# Reviewing a minibinder against a Cohaesibacter phage tail assembly chaperone

Target sequence: MQINELTGEVSVTLGGKDFTLQATLPRVAALMAELQISGLKQLHFMAAVHDPRLTYAGIKCLAGPDSKGAADGLLFGATSEEADAAIVAALAAGMPEAKSQPGKPGGEATASPSDA

Starting binder sequence: QARQILKELREQLKMLDKMLKKSMKFVDKFDDGDNDDEMNKIIKKALKKLFKIARKKVIKKMIKKMLN

Predicted structure:
């Protein structure tokens, strides 16, 4: 496994095949849509329990177009921990240092002091 | 040669530690209402394990570079 800090790419060899994973916005959106989930915390939980649906969709969706099709050839029991580690590493490399989108707290946008 | 690879290894391990800390903070701060402390403990424990595996694979890659 090798990480490119500048691009957020994670290179890994799984089942003798090379993958470059990158958690770009469209790839993460496609991953969440395929798993029918609405939160990144759910992705981490699925990785925590080694759910093979997360393992497969994660490699397939986060892989670039050159390696995406190779995900179909991965054997279930041989690579799941390594694959899940690569997926989680790619997600972490793509996470902003600041909190995610501020849409949740948008209701209290007025910073005016109300105590007076 | 070997000094260059060891420098790269240190940088990769430092990056993994930073990424683990970022992921741990994400789990703590991105609560969906009634956050289950047990669920967070499970996720955090798994993150530590997964990043330990990632660390081993980075080391294995660097060892292969030195032998090549």

The target is a phage tail assembly chaperone (E, or 41 or 14), possibly one domain of it. The site spans two of its helical stretches, L40 to A48 and E81 to A93, its N-terminal residues and the loop beginning at M95. The 68-residue binder lays two helices across this surface.

All structures and binding effects described here are computed, not measured. Each round is compared with the baseline, the best design up to that point.

## Round 1: M19L

M19, in the binder's first helix, rests on target I3, A89, A92 and A93. Upon M19L, the complex is predicted to form more readily.

Leucine keeps I3, A92 and A93 but gives up A89, and binder I42 gains target F45. A less flexible hydrophobic side chain may settle onto this alanine-rich patch at lower cost. The change enters the baseline.

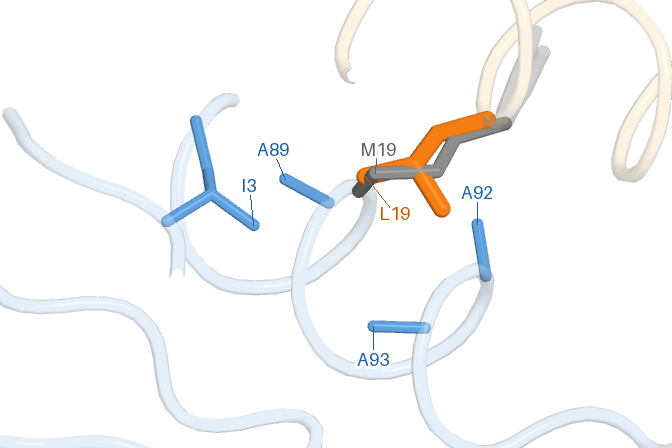
M19L beside target I3, A89, A92 and A93, with the old side chain gray, the new one orange and target residues blue. Only one of the repeated predictions is pictured each time, with dashes for its possible hydrogen bonds; the discussion ignores those that don't recur across predictions.

## Round 2: L19F + I43M + V58T

L19 sits on target I3, A92 and A93. In the second helix, I43 lies against target K41, H44 and F45, and V58 against M1. This variant is expected to bind worse.

F19 adds target A89, M43 keeps the same partners, and T58 hydrogen-bonds to the M1 backbone. However, binder I42, L50 and I53 lose target F45, V88 and A85, respectively. The second helix may sit less snugly, though no single change can be blamed.

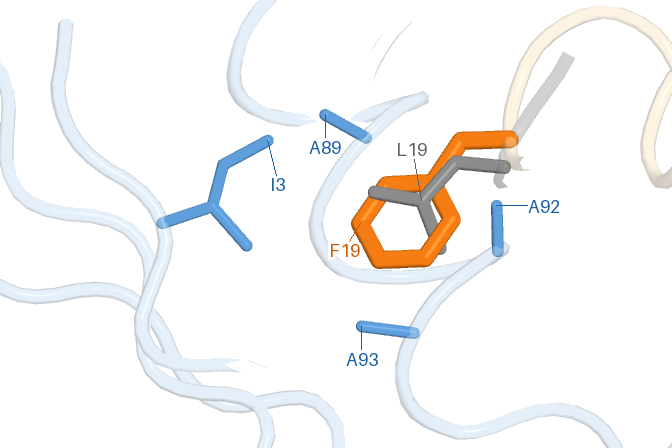
L19F with target I3, A89, A92 and A93.

## Round 3: K25H

K25, in the first helix, has no lasting contact with the target. With histidine there, the modelled complex is about as stable as before.

H25 only grazes target A98, while binder K22 stops packing against A92. The position seems too peripheral for this swap to matter, and the baseline keeps lysine.

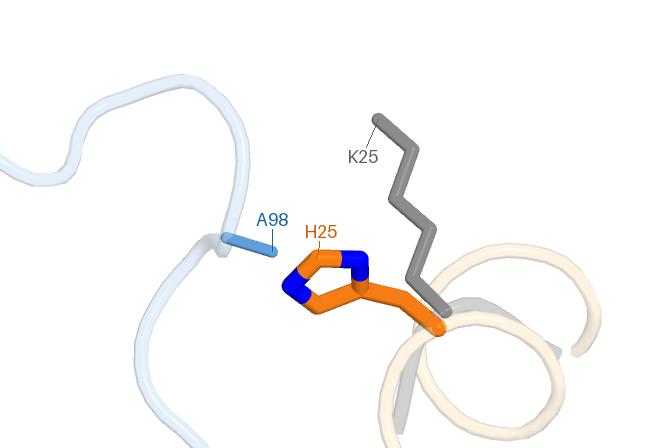
K25H near target A98.

## Round 4: L50F

L50, midway along the second helix, lies against target A47, D84, A85 and V88. Upon L50F, the complex is predicted to form about as readily.

The ring keeps those partners and reaches target A48 and H50. Binder K22 also gains a salt bridge to target E97, and F30 meets K41. There appears to be room for a larger hydrophobic group but no reward for it, so leucine stays.

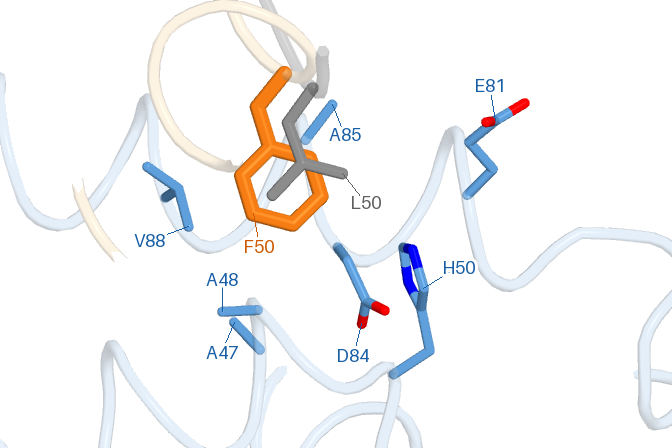
L50F among target A47, A48, H50, E81, D84, A85 and V88.

## Round 5: I53A

I53, a turn further along, covers target E81 and A85. The alanine variant is computed to bind worse.

A53 reaches only E81. Binder K57 loses its salt bridge to target E82 and I42 loses F45, although K18 and L19 pick up target E5 and A89. A methyl group is probably too short to cover A85 as isoleucine does.

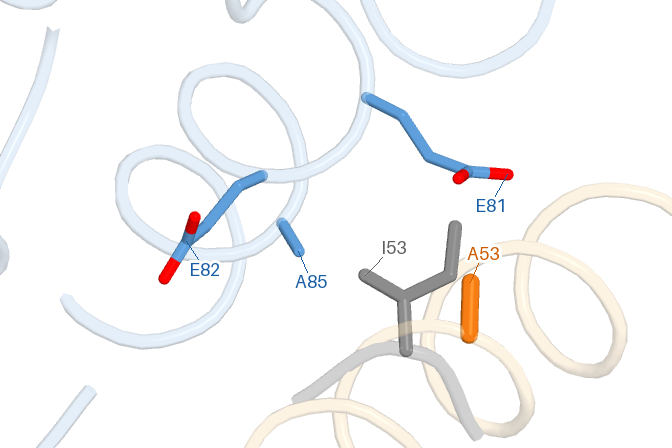
I53A with target E81, E82 and A85.

## Round 6: K57M

K57, in the second helix, leans on target E82 and forms a salt bridge with it. With methionine in its place, the complex is expected to be more stable.

M57 still lies against E82, and also packs on target M1 with a backbone-to-backbone hydrogen bond to it. Binder F30 gains target L40 and K41, while K22 and A54 loosen from A92 and M1. Exposed salt bridges compete with water, so nonpolar contact with M1 may be worth more. K57M joins the baseline.

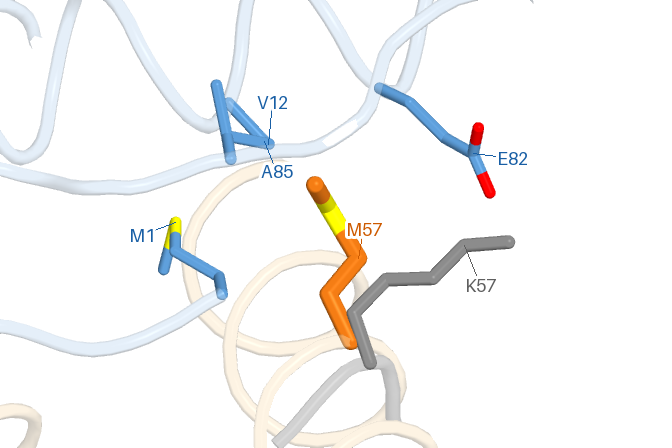
K57M with target M1, V12, E82 and A85.

## Round 7: F30L + A54E + V58I

F30, in the binder's loop, touches target L40 and K41. A54 just brushes target M1 and A85, and V58 rests on M1. Upon these changes, the complex is predicted to form far less readily.

L30 keeps only K41, I58 stays on M1, and E54 presses against M1, A85 and A89. Binder L16 loses target I3, and F51 loses V88. A carboxylate crowded among nonpolar residues is a plausible cause, since it must shed water without a compensating partner, but A54E is never tested alone.

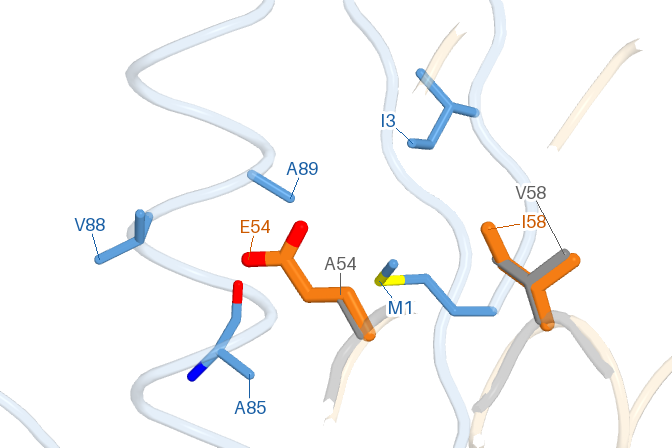
A54E and V58I with target M1, I3, A85, V88 and A89.

## Round 8: L47G

Binder L47, in the second helix, packs against target V88. In the model, the glycine variant binds worse.

G47 no longer holds any target contact, and binder F30 slips off target L40. Glycine both removes hydrophobic surface and tends to destabilize helices, and either could account for the loss.

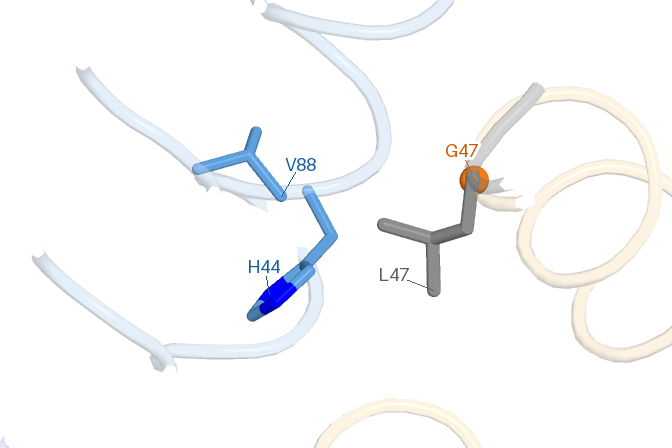
L47G near target H44 and V88.

## Round 9: F30T

F30 lies against target L40 and K41. If it becomes threonine, the complex is expected to remain about as stable.

T30 scarcely reaches K41, which also loses its salt bridge with binder D36 and its packing with M39. These contacts seem dispensable, which makes F30L a less likely cause of the drop in round 7. The baseline keeps F30.

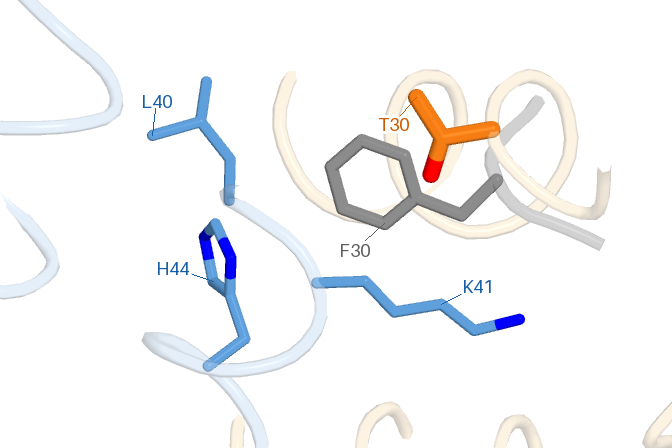
F30T with target L40, K41 and H44.

## Round 10: K65R

K65, near the binder's C-terminus, makes only glancing contact with target Q2. Upon K65R, the modelled complex forms about as readily.

Arginine finds no regular partner, and binder F30 loses target K41. Keeping the charge at the edge of the site presumably alters little, and the change is not adopted.

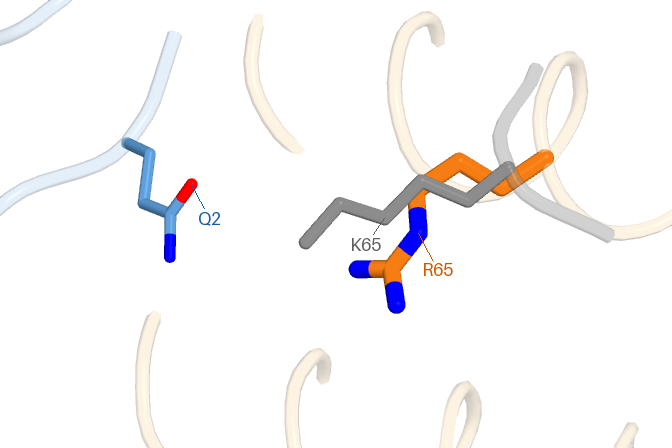
K65R near target Q2.

## Round 11: L19F + F26P + A46D

L19 contacts target I3, A92 and A93. F26, late in the first helix, touches target L40, H44 and M95, and A46, in the second, meets A48. The predicted binding of this variant is worse.

F19 again adds A89, P26 loses H44, and D46 stays against A48. Binder S23 and L47 pick up target H44, but F30, M39 and L50 lose L40, K41 and V88. Proline may distort the helix, and aspartate is a poor match for a methyl group. Both variants carrying F19 fall behind, but neither isolates it.

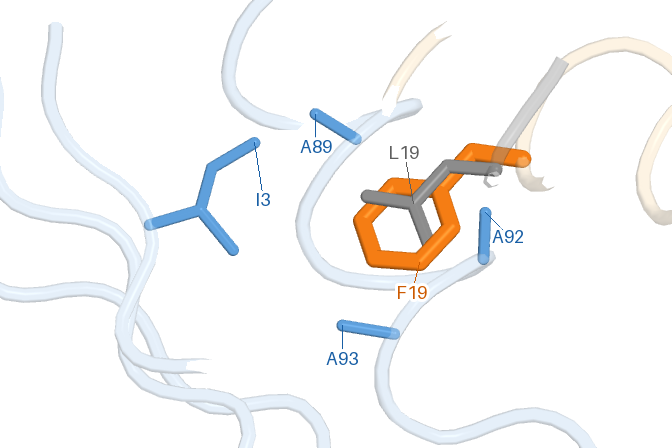
L19F against target I3, A89, A92 and A93.

## Round 12: K22H + M39A + M57A

K22, in the first helix, hydrogen-bonds to the backbone of target A92 and M95 and lies along M95 and E97. M39, in the second, touches target K41 and F45, while M57 engages M1 and E82. With all three replaced, the computed complex is less stable.

H22 loses the hydrogen bonds and A39 loses the target altogether, while A57 retains methionine's partners. Binder A54 regains target M1, but D36, I43 and I53 lose K41, H44 and E82. Histidine may lack the reach to the backbone carbonyls, although the smaller side chains at 39 and 57 could also contribute.

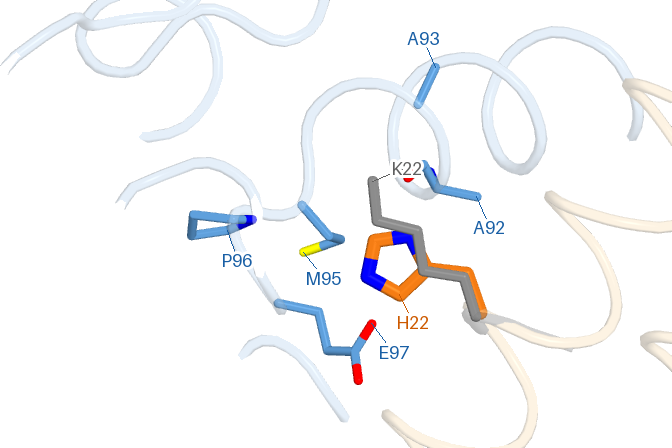
K22H with target A92, A93, M95, P96 and E97.

## Round 13: Q12I

Q12, in the first helix, lies along target Q2 and I3 and hydrogen-bonds to the I3 backbone. Upon Q12I, the complex is predicted to form less readily.

I12 makes no lasting target contact. Binder M57 loses its backbone bond to target M1 and D36 its salt bridge to K41, though L47 gains H44. Isoleucine cannot offer a side-chain hydrogen bond, so the glutamine amide probably helps hold the target's N-terminal strand in place.

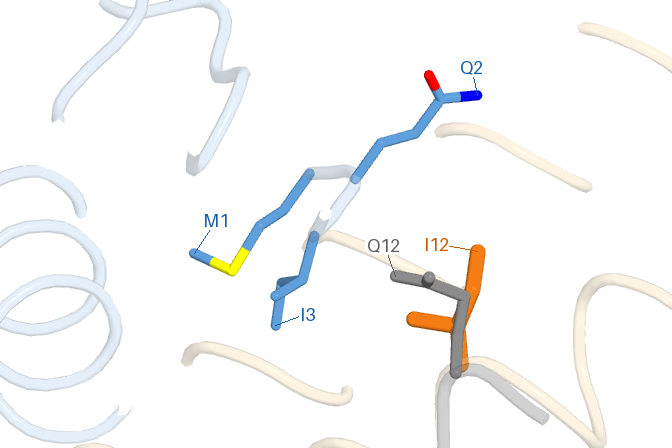
Q12I with target M1, Q2 and I3.

## Round 14: M24L + K25H + D31P

M24 and K25 sit in the first helix and D31 in the loop, and none has a steady contact with the target. This variant is expected to bind better.

H25 packs on target A98, while L24 and P31 stay off the interface. Binder F26 trades target L40 for P96, F51 gains A89, and D36 loses its salt bridge to K41. K25H alone was neutral, so the other changes or the combination probably matter, perhaps by stiffening the helix end and loop. The contacts do not settle it. All three enter the baseline.

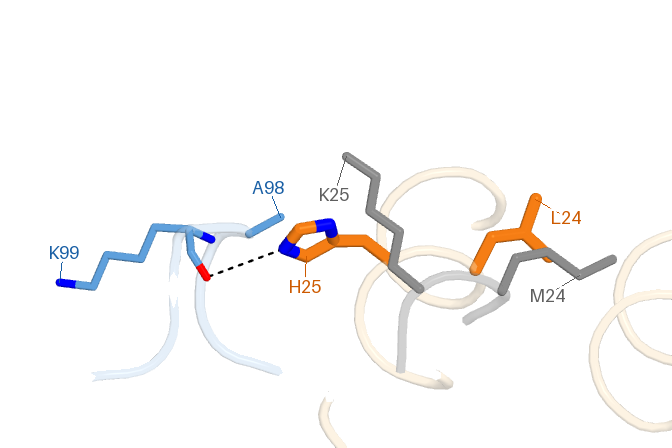
K25H and M24L near target A98 and K99.

## Round 15: K60R

K60, in the second helix, forms a salt bridge with target E82. With arginine there, predicted stability is essentially unchanged.

R60 makes the same salt bridge, so either positive side chain seems to serve. The baseline retains lysine.

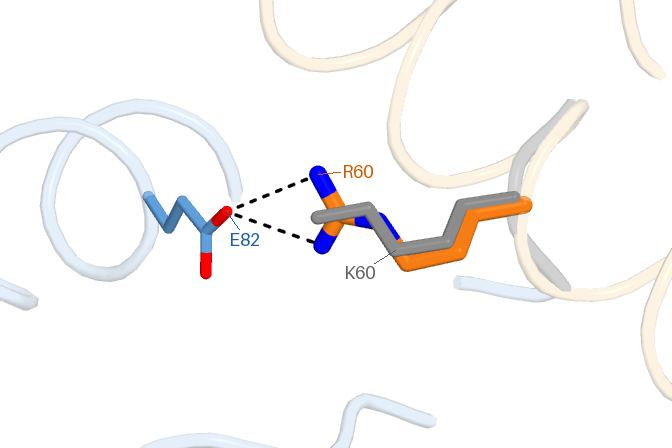
K60R with target E82.

## Round 16: I43Q

I43 rests against target K41 and F45. Upon I43Q, the complex is computed to form less readily.

Q43 hydrogen-bonds to the K41 backbone but leaves F45. Binder F26 shifts from target P96 to L40 and H44, while F30 and M39 lose L40 and K41. The new bond apparently does not repay the loss of hydrophobic cover on the F45 ring.

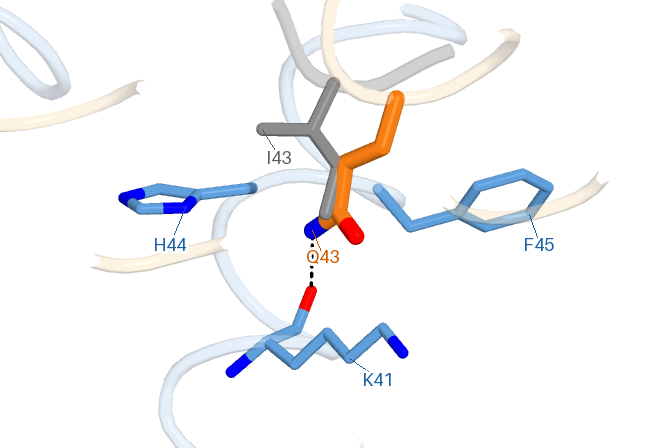
I43Q with target K41, H44 and F45.

## Round 17: K18R

K18, in the first helix, only skims target E5. The arginine variant is predicted to bind about the same.

R18 forms a salt bridge with E5, while binder F51 loses target A89. The ion pair may be too exposed to add much, or the two effects may cancel. Lysine stays.

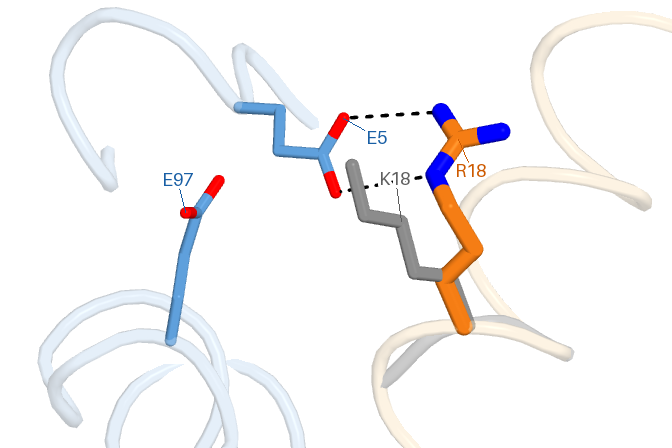
K18R with target E5 and E97.

## Round 18: L16I + L19V + L47Q

L16 and L19, in the first helix, share target I3, and L19 also covers A92 and A93. L47 rests on target V88. Should the binder acquire these changes, the complex is expected to be less stable.

I16 barely reaches target M1 and I3, V19 keeps only A92, and Q47 just brushes H44 and V88. The β-branched residues seem to fall short of I3, and glutamine suits V88 poorly, but their separate effects are unknown.

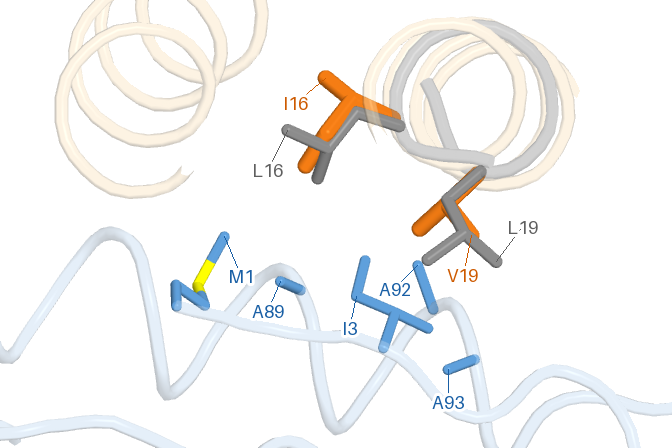
L19V and L16I with target M1, I3, A89, A92 and A93.

## The final design

The best design comes from round 14 and carries M19L + M24L + K25H + D31P + K57M. It is predicted to bind far better than the starting binder, and its interface is modelled with confidence.

Final binder sequence: QARQILKELREQLKMLDKLLKKSLHFVDKFPDGDNDDEMNKIIKKALKKLFKIARKMVIKKMIKKMLN

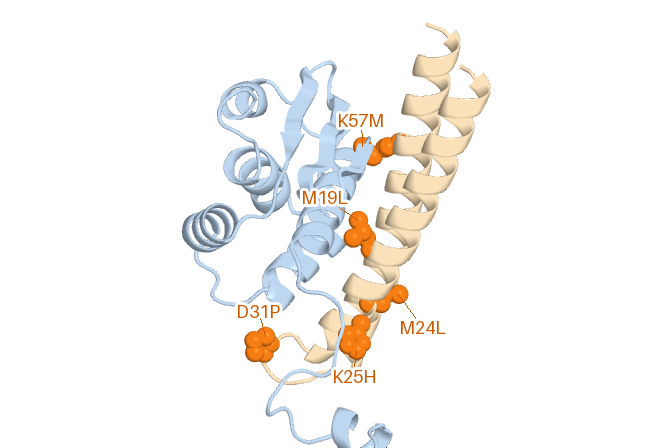
The whole final complex, with the target pale blue, the binder pale orange and the side chains that differ from the start as orange spheres.

## What this target wants from a binder

The predictions favor hydrophobic side chains with enough reach to cover the target's small nonpolar residues. That means leucine at binder position 19 over target I3, A92 and A93, and methionine at 57 against M1 and E82. Along the second helix, they favor I43 on target F45, L47 on V88 and I53 on A85, with leucine or phenylalanine at 50.

Among polar contacts, the clearest case is binder Q12 bonding to the target I3 backbone. K22 bonding to the A92 and M95 backbone also looks worth keeping, as does L16 on I3, though neither is tested alone. L24, H25 and P31 are favored as a set. Lysine and arginine do about equally well at binder positions 18, 60 and 65, and position 30 tolerates threonine.

The predictions argue against trimming the hydrophobic side chains at 47 and 53, making 43 polar, or replacing Q12 with isoleucine. Evidence from combined changes also cautions against acidic residues at 46 and 54, proline at 26, and phenylalanine or valine at 19. An added salt bridge or a wider footprint does not by itself improve predicted binding.